Student: The target is a DUF952 domain-containing protein from Acidimicrobiales.

Target sequence: MALDELRPDALYHLASSAEWAEHQAAGEIAPPSLGLEGFVHCSYGRQVAGTVEKHFAGATDLLVLELDPSALGDVALVEEDSYGSGQAFPHAYGPIPVAAVVASVRVR

Starting minibinder: QSADEAEIREIARRTRRFFRRVRAGEVSERELEEYAEPALEELEELAPRNRRARRLRRYLEYRFDYLFEAFRRRRRRRRFYP

The predicted pose of the binder on its target:
């Protein structure tokens, strides 16, 4: 699936296949950002191509994980530009249950 | 092993404090440069033998690149707008 075919308002999380396997084994998506920044980084579909191009250009093992926002439970999803980049991104303030992942698509 | 884990934990603790300062607007682009390079070098030395170091290094490479780009955008906007 091409990145420009992602649904523009759908919610996604980027991970390597190795990271995704670790998340599945743990039952939740709790990457280093959760401990270091307080939240899990997410992207809306319209943002994914730019994120991959700018920050993952050399990646050879990258999955786009589609998330069901209604399955986040008590985890708050907050749109914010925490670092002054000029663009707000969705941040999940807690671990994302693996059950919230409704599709995984390899993009590299 | 346990010494590597303690070192990784300390790097993570320092980085968490650093990111709080970045979000609070307390960090300059020069400070980001001065922090990022040594942090990545420490993790690069651990990476051949430690999976957690490899994972943290990959994450921080992405995050520091994102932050440098954010600082560059702010600089360009201030420079090129009246």
């Amino acid at each position: 699936m091409a990145l420009d075919e992602l649904r523009p308002d759908a919610l996604y999380h980027l991970a390597s296949s190795a990271e995704w396997a670790e998340h599945q084994a743990a039952g939740e998506i709790a990457p280093p950002s959760l401990g270091l920044e307080g939240f899990v980084h997410c992207s809306y579909g319209r943002q994914v191509a730019g994120t991959v191009e700018k920050h993952f250009a050399g990646a050879t093992d990258l999955l786009v994980l589609e998330l069901d926002p209604s399955a986040l439970g008590d985890v708050a999803l907050v749109e914010e530009d925490s670092y002054g980049s000029g663009q707000a991104f969705p941040h999940a303030y807690g671990p994302i249950p693996v059950a919230a992942v409704v599709a995984s698509v390899r993009v590299r | 092993q346990s010494a590597d884990e303690a070192e990784i934990r300390e790097i993570a603790r320092r980085t968490r404090r650093f990111f709080r300062r970045v979000r609070a607007g307390e960090v300059s682009e020069r400070e980001l440069e001065e922090y990022a390079e040594p942090a990545l070098e420490e993790l690069e030395e651990l990476a051949p033998r430690n999976r957690r170091a490899r994972r943290l290094r990959r994450y921080l490479e992405y995050r520091f690149d994102y932050l440098f780009e954010a600082f560059r955008r702010r600089r360009r906007r201030r420079r090129f707008y009246p």

Tutor: All structures and outcomes here are computed predictions, untested by experiment.

Student: The first round makes V22->I, Y59->Q and R63->Y in the binder. What happens?

Tutor: The modelled interface deteriorates sharply, with no reliable pose. Originally, V22 rests against target Y83. In helix 3, Y59 covers target P32, S33 and L36 and hydrogen-bonds to E37, while R63 salt-bridges to that same glutamate. Losing the ring and the charge together may be costly, but no replacement is isolated. The starting design remains the current lead.

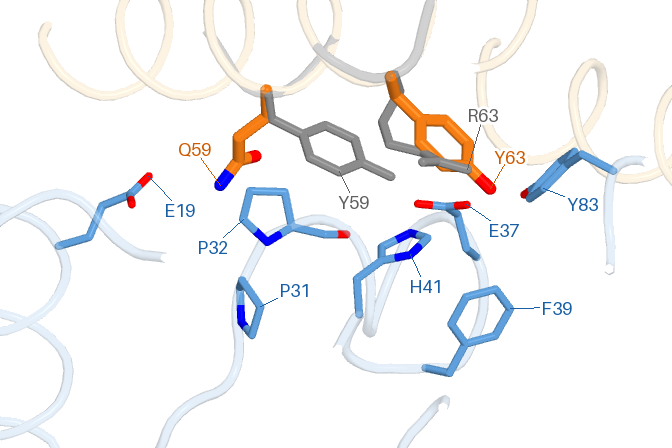
Y59->Q and R63->Y overlaid on the earlier pose near target P32, E37 and H41, with old side chains gray, new ones orange and target residues blue. These views use one predicted model apiece and draw its polar contacts as dashes; only those that persist from model to model count as bonds in the text.

Student: What about L56->R with E69->F?

Tutor: Predicted binding is far weaker, again without a trustworthy pose. In helix 3, L56 grazes target P32 and L36, and E69 lies against target H55. A long, charged arginine may suit that nonpolar patch poorly, though the phenylalanine could equally be responsible.

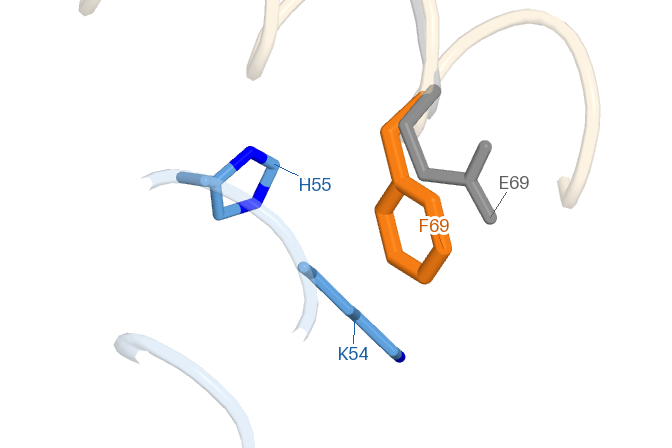
E69->F overlaid on the earlier pose beside target K54 and H55.

Student: And R63->K with Y66->F?

Tutor: The modelled interface improves, and this becomes the current lead. Lysine keeps the salt bridge to target E37, giving up arginine's hydrogen bond to H41 but touching Y83. Further along helix 3, phenylalanine loses tyrosine's hydrogen bond to target S85 and nestles against H55, Y83 and S85. Closer packing may outweigh the lost bonds, with either replacement contributing.

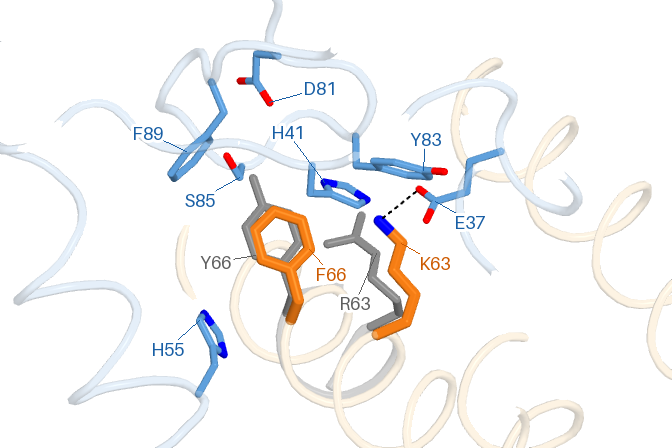
R63->K and Y66->F among target E37, H41, H55, Y83 and S85.

Student: How do R51->M, Y59->F and R74->K fare?

Tutor: They are predicted to bind much worse. F59 still covers target P32, S33 and L36, but has no hydroxyl to bond with E37. K74 loses arginine's hydrogen bonds to the backbone of target Y83 and G84. Position 51 only brushes target E22 either way. The missing bonds are plausible causes, although their effects cannot be separated.

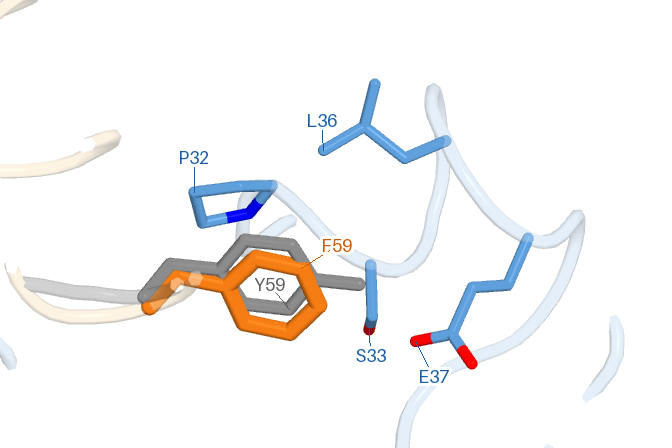
Y59->F beside target P32, S33, L36 and E37.

Student: What comes of E7->R, R55->K and F66->D?

Tutor: The predicted effect is positive, and all three enter the current lead. Aspartate trades the ring's broad packing for a salt bridge to target K54 and a hydrogen bond to H55, while binder D65 and E69 lose touch with that histidine. An acid plausibly suits this basic patch, but it cannot take sole credit. K55 retains arginine's contacts with target E22 and P32, and position 7 makes no lasting contact.

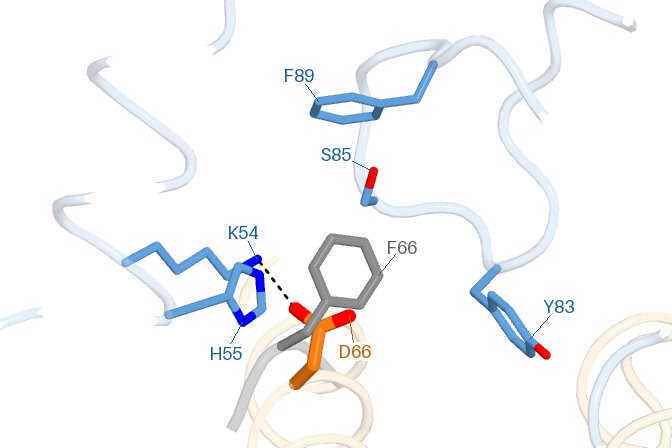
F66->D near target K54, H55, Y83 and S85.

Student: What does A70->L do alone?

Tutor: It is predicted to stabilize the complex and is carried forward. Alanine in helix 3 touches target S85, whereas leucine also reaches Y83. Binder Y62 gains contact with target H55, although binder R77 loses a backbone hydrogen bond to G84. The larger nonpolar side chain probably fills the space beside this loop better.

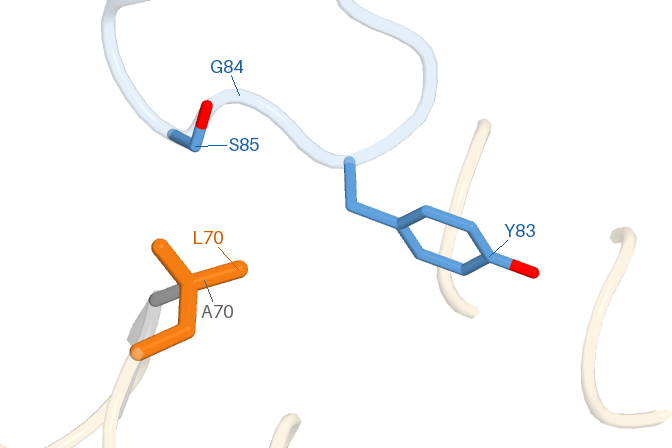
A70->L against target Y83, G84 and S85.

Student: And R51->H?

Tutor: Predicted binding is about the same, so the current lead stands. Arginine now forms a salt bridge with target E22, which the shorter, mostly neutral histidine hardly reaches. That bridge appears dispensable, perhaps because binder K55 also pairs with E22.

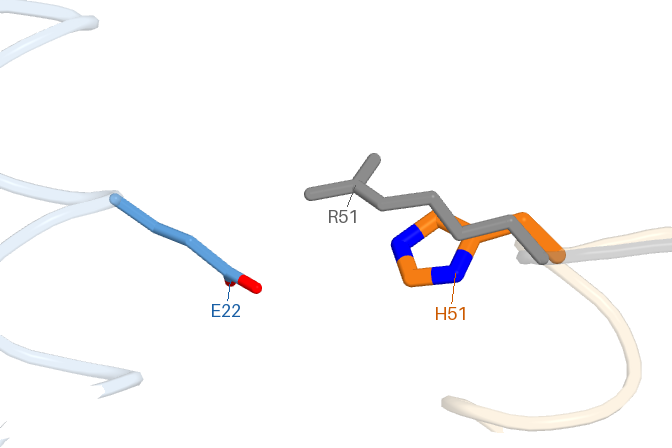
R51->H beside target E22.

Student: How about L56->N?

Tutor: The modelled interface improves, giving a new current lead. Asparagine lies against target L36, as leucine does, so the differences are elsewhere. Binder R16 gains contact with target E37 and G38, and Y59 with E37, while K55 leaves target P32 and L70 leaves Y83. The small polar side chain may let the helices settle differently around L36 and E37.

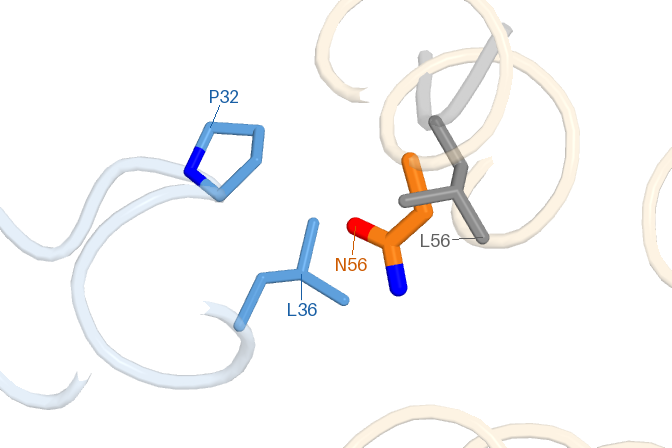
L56->N near target P32 and L36.

Student: What if R51->H comes with Y62->F?

Tutor: The predicted effect is neutral, and neither is kept. H51 hydrogen-bonds to target E22 in place of the salt bridge. F62, in helix 3, loses its hydrogen bond to target H55 but stays against it, suggesting that the ring matters more than the hydroxyl here.

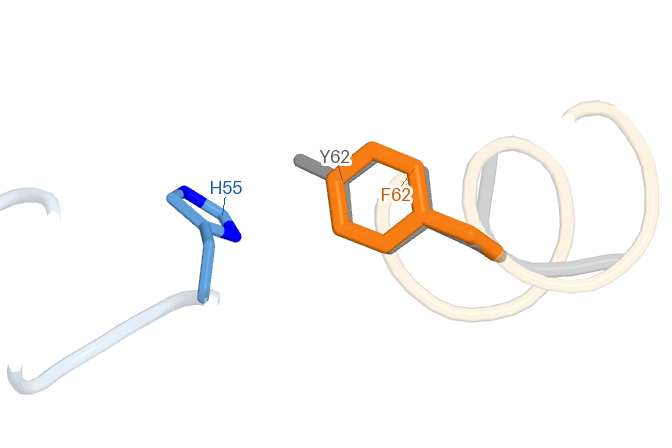
Y62->F beside target H55.

Student: Next come A12->F, R51->H and R73->E.

Tutor: Predicted binding is weaker. In helix 1, alanine only skims target G35 and L36, whereas phenylalanine presses against L36, and binder R16 loses contact with target E37 and G38. H51 gives up the bridge to target E22, and E73 loses a faint touch on S85. Since R51->H alone changes little, suspicion falls on the other two.

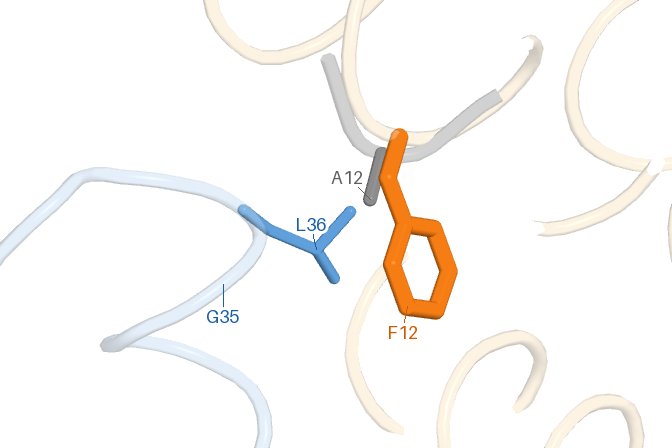
A12->F near target G35 and L36.

Student: Then what does A12->F do by itself?

Tutor: The modelled interface deteriorates. The ring sits against target G35 and L36, and binder K55 regains target P32, so the contacts do not explain the loss. Perhaps the bulk hinders helix 1 from seating well. Added contact need not mean a better fit.

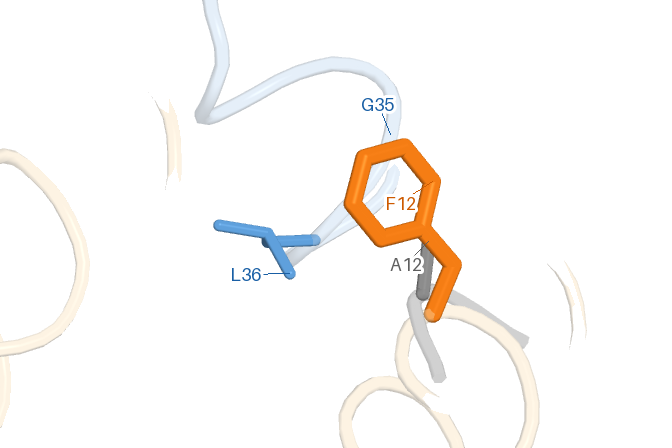
A12->F against target G35 and L36.

Student: And A12->Q, R16->Y and N56->F together?

Tutor: They are predicted to destabilize the complex severely, leaving no dependable pose. In the current lead, all three positions border target L36. R16 also hydrogen-bonds to the backbone at G35 and L36 and lies along E37 and G38. Larger side chains at 12 and 56, plus a rigid ring at 16, may crowd this stretch, though the blame cannot be divided.

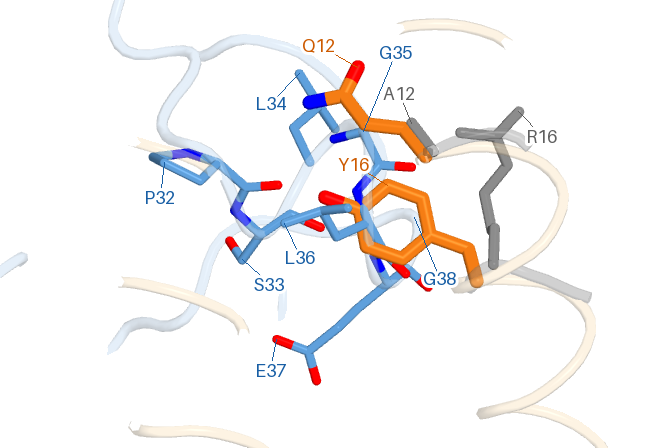
R16->Y and A12->Q overlaid on the earlier pose along target P32 to G38.

Student: What about Q1->L with A12->F?

Tutor: This pair is predicted to bind worse. The binder's first residue has no stable target contact in either form. F12 again meets target G35 and L36, and binder R16 slips from E37 and G38. The result resembles that of A12->F alone.

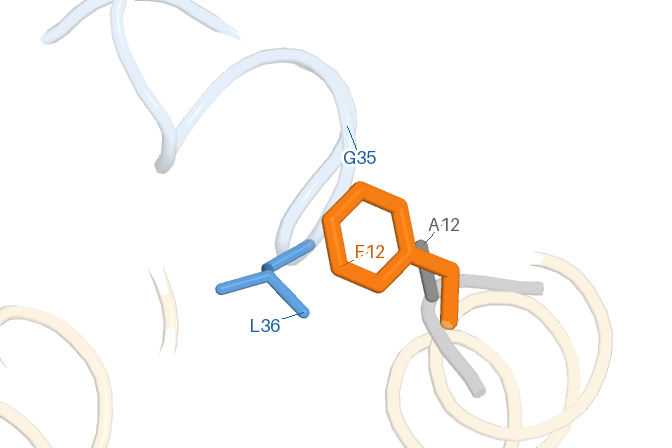
A12->F beside target G35 and L36.

Student: How does F19->N fare?

Tutor: The predicted effect is negative. The helix 1 phenylalanine lies against target E37. Asparagine instead hydrogen-bonds to the backbone of L36, and binder Y59 loses its contact with that leucine. The new bond apparently cannot replace the ring's broad surface.

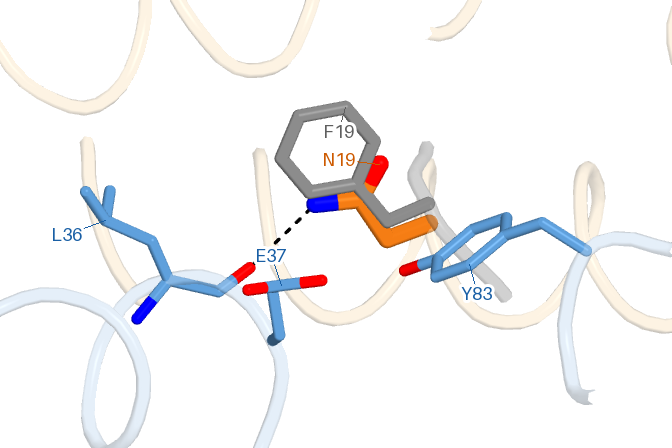
F19->N near target L36, E37 and Y83.

Student: And R73->E alone?

Tutor: The modelled interface is essentially unchanged, so the current lead stays. This helix 3 arginine only grazes target S85, and glutamate makes no lasting contact. Tolerating a charge reversal suggests a peripheral position.

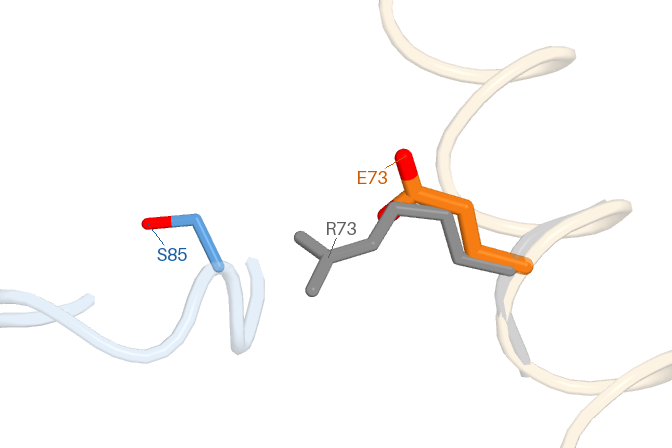
R73->E near target S85.

Student: What happens with A12->F, E34->R and Y62->F?

Tutor: Predicted binding weakens. Position 34, in helix 2, stays clear of the target. F62 keeps its contact with target H55 without the hydrogen bond, and F12 leans on target L36. A12->F is the likeliest cause, since it is unfavorable alone.

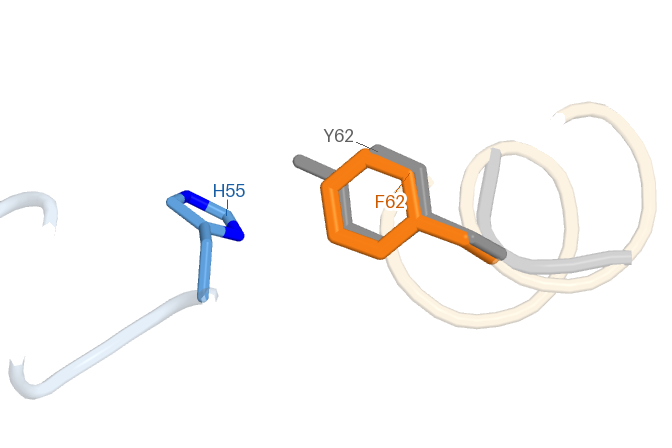
Y62->F next to target H55.

Student: And E5->D with F19->G?

Tutor: The modelled interface deteriorates greatly, and no pose is reliable. E5 has no steady target contact, while glycine removes the ring lying against target E37 and may loosen helix 1. Position 19 is the likelier cause, consistent with F19->N.

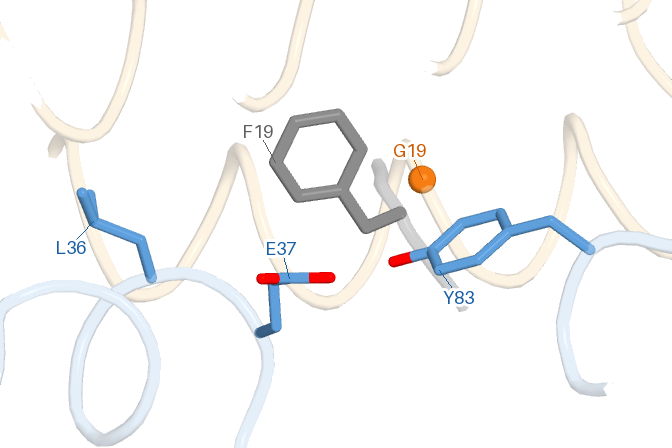
F19->G overlaid on the earlier pose near target L36, E37 and Y83.

Student: What does R20->K do?

Tutor: Predicted binding hardly changes, and the replacement is not kept. Neither side chain engages the target from this helix 1 position, and the charge is conserved.

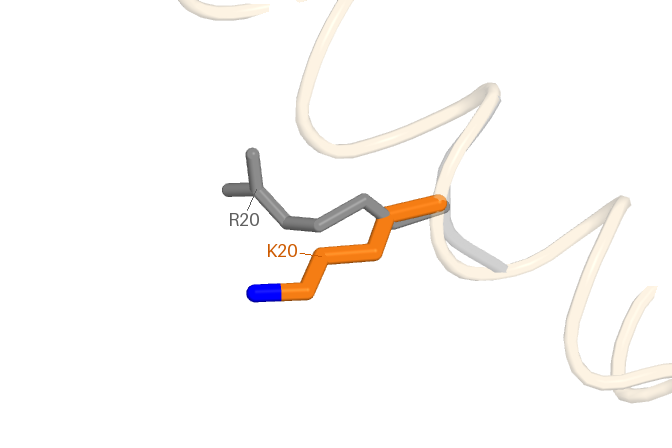
R20->K, with no target residue close enough to be drawn.

Student: Which design is best overall?

Tutor: The current lead, carrying E7->R, R55->K, L56->N, R63->K, Y66->D and A70->L. It is predicted to bind far better than the start, with a confidently modelled interface.

Final sequence: QSADEARIREIARRTRRFFRRVRAGEVSERELEEYAEPALEELEELAPRNRRARKNRRYLEYKFDDLFELFRRRRRRRRFYP

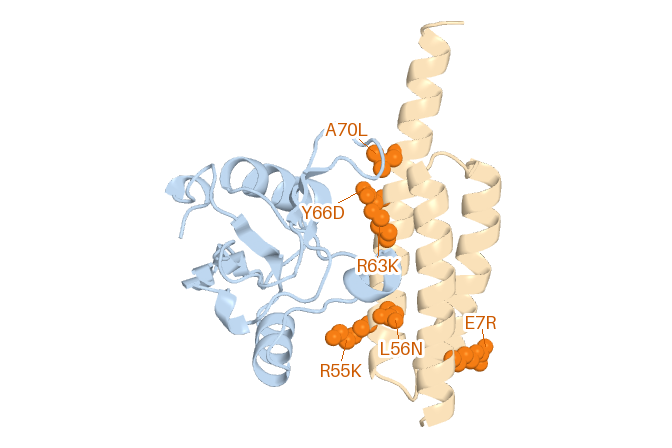
The final complex, with the target pale blue, the binder pale orange and side chains that differ from the start as orange spheres.

Student: So what does this target want from a binder?

Tutor: The predictions favor helices 1 and 3 closing around target L36 and E37. That means R16 along the target backbone, a ring at 19, tyrosine at 59 for packing and hydrogen bonding, a positive charge at 63, and asparagine over leucine at 56. The target's Y83 to S85 loop takes nonpolar contacts from binder V22, L67 and L70 and hydrogen bonds from R23 and R74. A ring at 62 meets target H55, and K55 pairs with target E22. Aspartate at 66 is less certain, since it arrives with other replacements and its contacts do not persist in the final model.

Binder positions 20, 51 and 73 tolerate the replacements tried. The predictions argue against phenylalanine at 12 and against losing the ring at 19. More tentatively, because the evidence comes from combined replacements, they disfavor large side chains at 56 and removing the groups at 59 and 63 that bond to target E37.